Student: A serine sits among leucines and aromatic residues on a helix of our target, a PIN domain protein. How does the 68-residue minibinder meet it?

The target: MFVLDASALLAFLQEEPGCQRVEQTLGQGVVSAANWSEVIQKLISRGADVSLATNLLFSYGLKVREVSESDAVAAAQMWQPGTSLSLGDRLCLALGKRLNATVLTADKAWGEGNGIEQIR

The starting binder: MTPLEREAESVLRKLKKLLQAGKAQLDPVANHLRVARKRHKDSPFLMRLADEVHEAWEAYRAAEEAAQ

Tutor: That serine, S59, touches binder L18, Q25, P28 and V29. Nearby, binder V11 and L15 rest on target L56, while binder H32 and V35 cover target L52. Salt bridges join binder K14 and R39 to target E15 and D49, respectively. All structures and outcomes here are computed, and only experiments could confirm them. Each mutant is compared with the template, the best design so far.

Student: What does Q25N+A59K do? Binder loop residue Q25 touches target F58, S59 and G61, with a backbone hydrogen bond to S59; binder A59 has no steady contact.

Tutor: Predicted affinity falls sharply, and no reliable binding arrangement emerges. The shorter asparagine may fit that patch less well, but either change could be responsible.

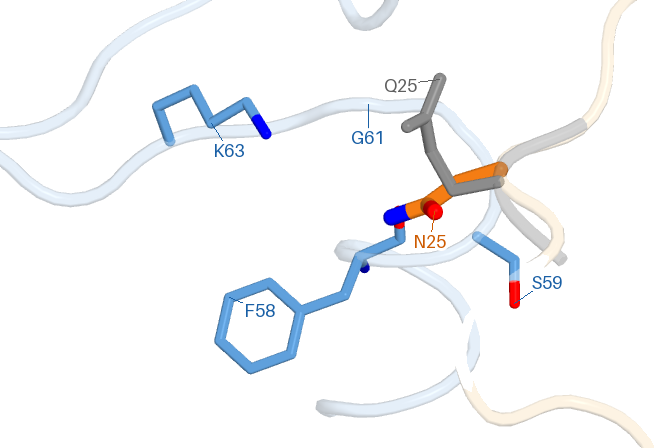
Q25N overlaid on the template's pose near target F58, S59, G61 and K63, with the old side chain gray, the new orange and target residues blue. Only one of the repeated predictions is pictured each time, with dashes for its possible hydrogen bonds; the text follows the consensus of the predictions, so the two can differ.

Student: And A24L+A36L? A24, in the binder's loop, grazes target S59, and A36, in its second helix, grazes target L52.

Tutor: This is a much poorer predicted binder, whose placement is uncertain. One or both leucines may be too bulky for the space an alanine occupies.

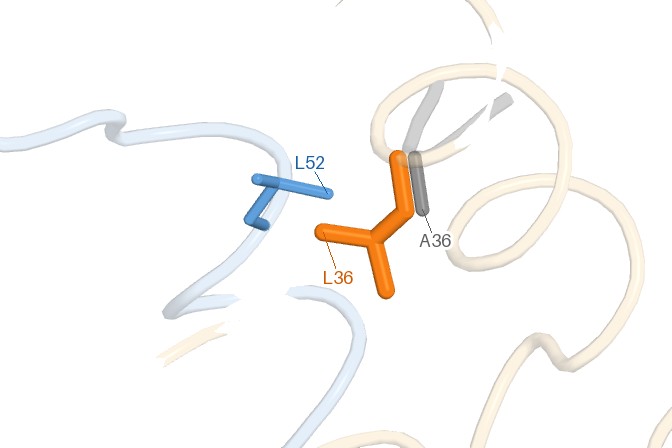
A36L overlaid on the template's pose beside target L52.

Student: L18I alters a first-helix leucine lying against target S59 and Y60. Does an isomer matter?

Tutor: The predicted effect is strongly negative. I18 keeps only Y60, the binder shifts, and its V29 and H32 lose hydrogen bonds to target S59 and L52. Branching nearer the backbone probably spoils the fit.

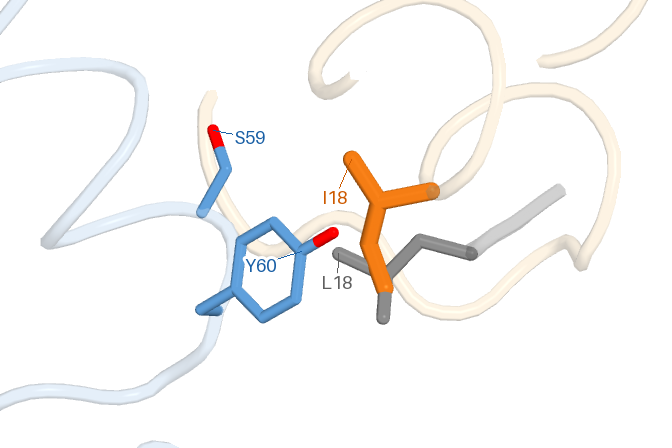
L18I with target S59 and Y60.

Student: What about P28V, where the second helix's proline nestles against target F58 and S59?

Tutor: Predicted affinity drops steeply, leaving no trustworthy picture of the complex. Proline's ring may both fit this surface and shape the start of the helix in a way valine cannot.

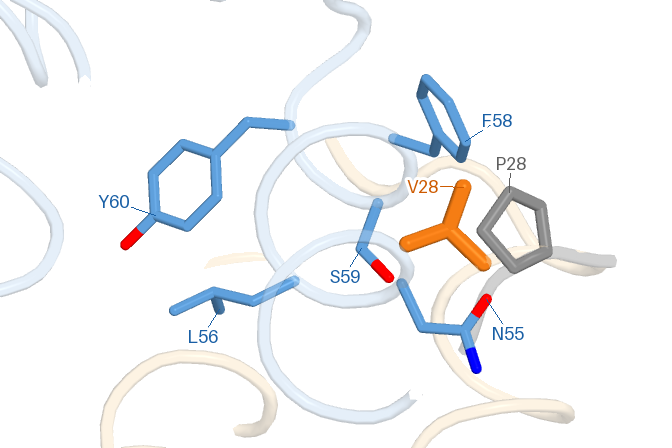
P28V overlaid on the template's pose near target N55, L56, F58, S59 and Y60.

Student: M1Q+Q25N changes the binder's first residue, which has no stable contact, and the glutamine on target F58, S59 and G61. What happens?

Tutor: Predicted affinity falls. N25 only brushes target N55 and S59, and the binder moves, losing its P28 packing and V29 hydrogen bond. Both Q25N mutants lose, which casts suspicion on asparagine, though neither isolates it.

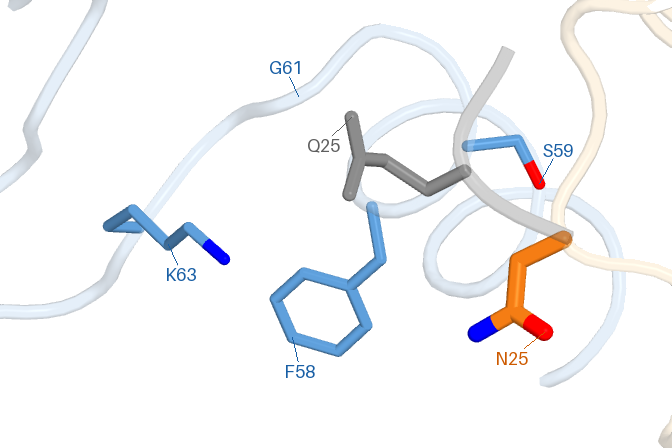
Q25N with target F58, S59, G61 and K63.

Student: How does A36R+R39H fare? Binder A36 skims target L52, and binder R39 pairs with target D49.

Tutor: It is a far poorer predicted binder. R36 takes over the D49 salt bridge, while H39 makes no steady contact. The binder shifts, and its Q25 loses the backbone bond to target S59. Moving the charge one helical turn may pull the interface out of register, but the changes are not separated.

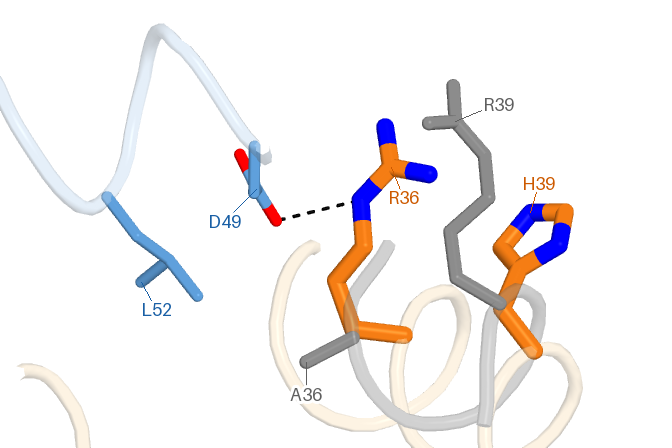
A36R+R39H with target D49 and L52, the old binder overlaid on the new pose.

Student: And A30R, at a second-helix position with no lasting target contact?

Tutor: Predicted affinity rises, and this mutant becomes the template. R30 makes no steady contact either, so the interface does not explain the gain.

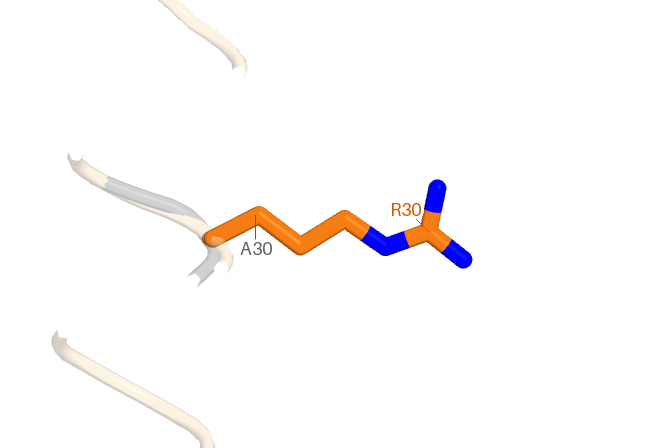
A30R, with no target residue close enough to draw.

Student: H54Q changes a third-helix histidine that also lacks a steady target partner. What follows?

Tutor: The predicted effect is large and negative, so the template keeps H54. Q54 likewise stays off the target, and the contacts offer no reason.

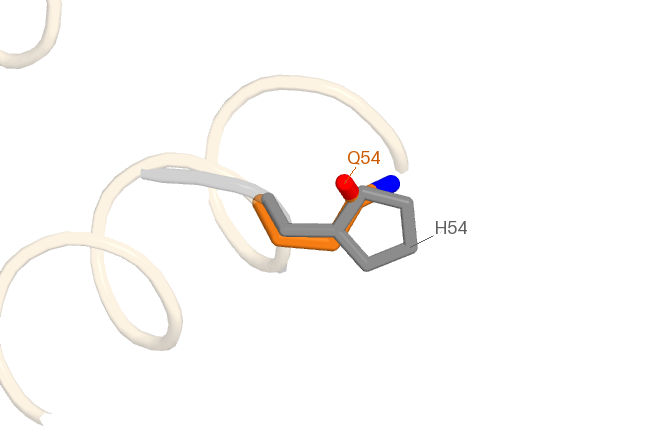
H54Q, with no target residue near enough to show.

Student: V35I adds a carbon to a binder valine that touches target S51 and L52. How does that go?

Tutor: It makes a poorer predicted binder. I35 keeps both partners. Binder K14 gains packing on target L56 and binder N31 bonds to target N55, but binder Q25 leaves target F58. The extra bulk may nudge the helix unfavorably despite the added contacts.

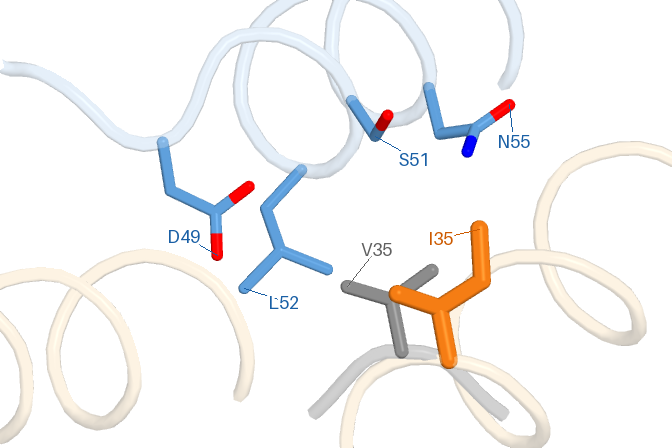
V35I with target D49, S51, L52 and N55.

Student: What about V11F+H54Q? V11, in the binder's first helix, rests on target L56, while H54 has no steady partner.

Tutor: Predicted affinity rises, and both changes join A30R in the template. F11 reaches target L13, L52, A53 and L56; Q54 stays out of contact. As the binder shifts, its S10 and K14 bond to the backbone of target L13 and F12, while its Q25 lets go of target F58 and S59. Since H54Q alone loses on the same template, F11 probably supplies the gain, its ring filling a hydrophobic patch that valine only borders.

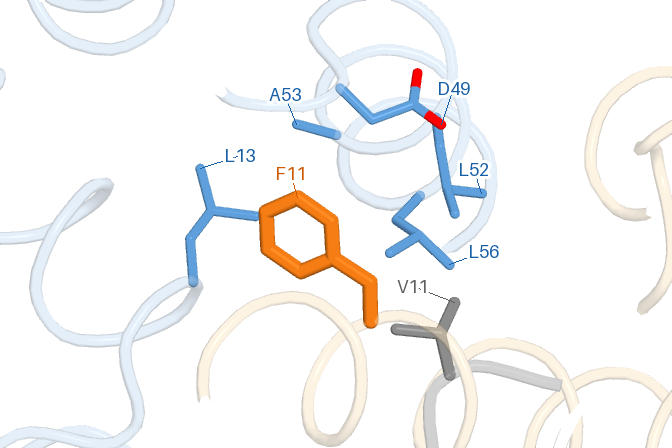
V11F with target L13, D49, L52, A53 and L56.

Student: And K14F? This binder lysine now lies against target F12 and L56, bonds to F12's backbone and forms a salt bridge with E15.

Tutor: Predicted affinity falls a long way, and the binder cannot be placed with confidence. Phenylalanine can provide neither the charge nor the side-chain hydrogen bond, which likely accounts for the loss.

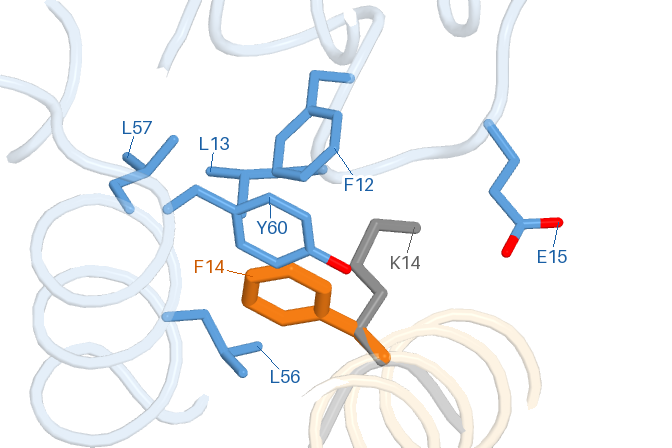
K14F overlaid on the template's pose near target F12, L13, E15, L56, L57 and Y60.

Student: What does R39Q do? Binder R39 currently bonds to the backbone of target G47 and leans on D49.

Tutor: The predicted effect is positive, so the template takes Q39, which only grazes D49. The binder resettles: its Q25 regains the backbone bond to target S59, and its L4 and K14 pack against target A48 and E15, though the bonds to the target's F12 and L13 backbone go. Releasing the long arginine may allow better seating overall.

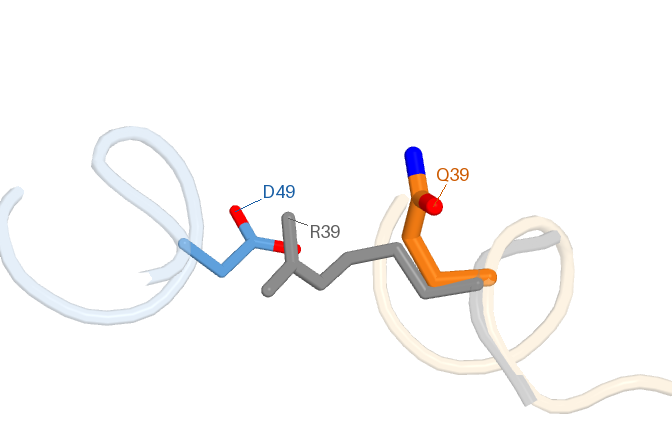
R39Q with target D49, the old binder overlaid on the new pose.

Student: K14R keeps the charge of a lysine that touches target F12, E15 and L56 and pairs with E15. How does it compare?

Tutor: It is a much poorer predicted binder. R14 bonds to the backbone of target F12 and L13 and still touches E15, but loses the salt bridge and the packing on F12 and L56. Lysine's shape seems to matter along with its charge.

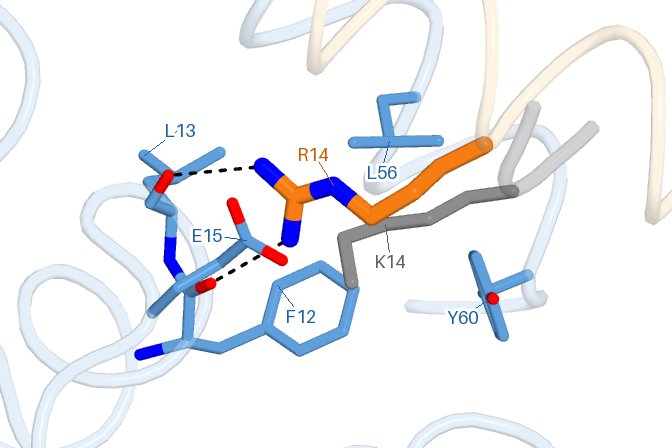
K14R with target F12, L13, E15, L56 and Y60.

Student: And K41P, at a binder loop position with no regular target contact?

Tutor: Predicted affinity is essentially unchanged, and the template stays. P41 also sits clear of the target, and the loop presumably tolerates its rigidity.

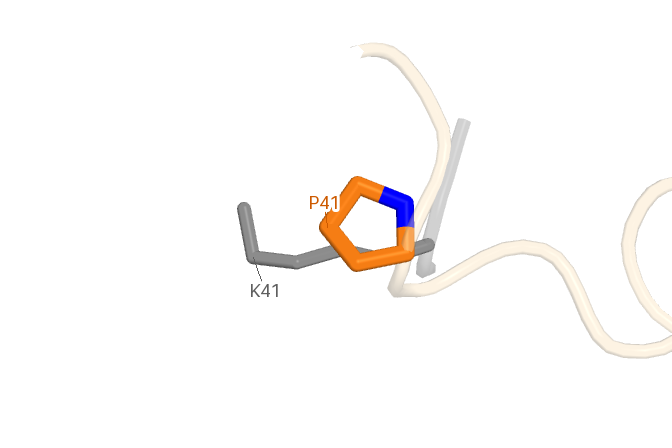
K41P, with no target residue within drawing range.

Student: How about L15M, where the binder's leucine sits on target L56?

Tutor: The predicted effect is negative. M15 still meets L56, but binder L4 leaves target A48. Flexible methionine may hold the helix less firmly than leucine.

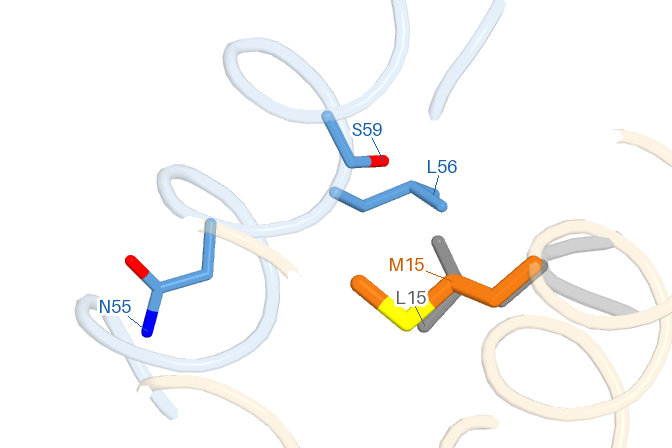
L15M with target N55, L56 and S59.

Student: D42K+R61K alters a binder loop residue and a third-helix residue, neither steadily touching the target. What is the result?

Tutor: Predicted affinity falls greatly. Neither lysine gains a steady contact, yet the binder shifts, losing its L15 packing on target L56 and its Q25 bond to target S59 while regaining bonds to the target's F12 and L13 backbone. An indirect effect within the binder is possible, but neither change can be singled out.

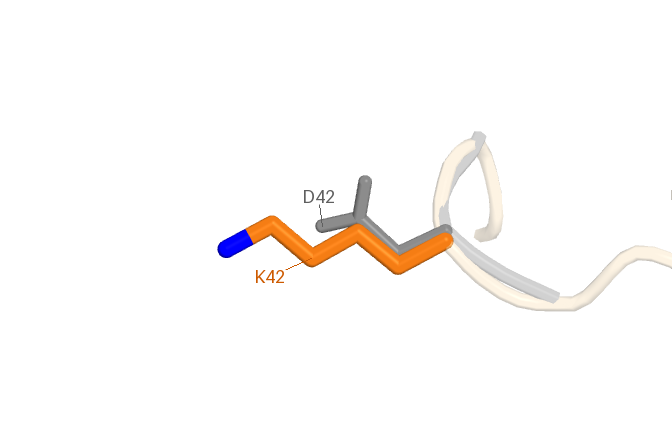
D42K, the old binder overlaid on the new pose, with no target residue close enough to draw.

Student: Which design comes out best overall?

Tutor: V11F+A30R+R39Q+H54Q is a far better predicted binder than the start, with a confidently modelled interface.

Its sequence: MTPLEREAESFLRKLKKLLQAGKAQLDPVRNHLRVARKQHKDSPFLMRLADEVQEAWEAYRAAEEAAQ

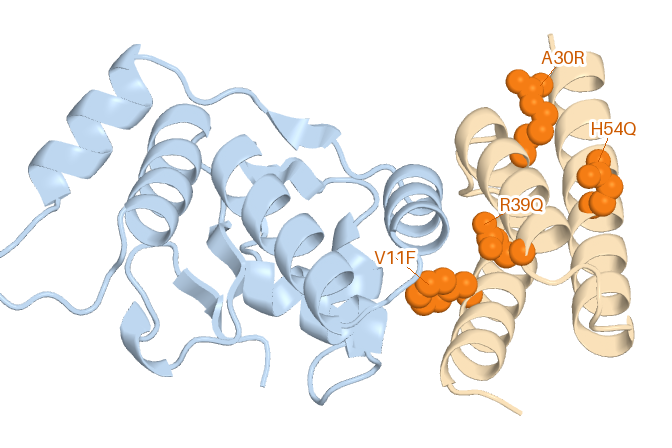
The whole final complex, with the target pale blue, the binder pale orange and side chains differing from the start as orange spheres.

Student: So what does this target want from a binder?

Tutor: The predictions favor close hydrophobic cover of target L52 and L56, using an aromatic ring at binder position 11, leucine at 15 and compact valine at 35. They favor lysine at 14, combining packing with a salt bridge to target E15. Around target S59, they favor binder L18, P28 and probably Q25. Binder S10, V29 and H32 add hydrogen bonds, though their alternatives are untested, and at 39 neutral glutamine is preferred to arginine once F11 is present.

They argue against replacing binder K14 with phenylalanine or arginine and, less certainly, against bulk at 24 or 36. Even conservative swaps at 15, 18 and 35 lower predicted affinity, and positions away from the interface cannot be assumed neutral.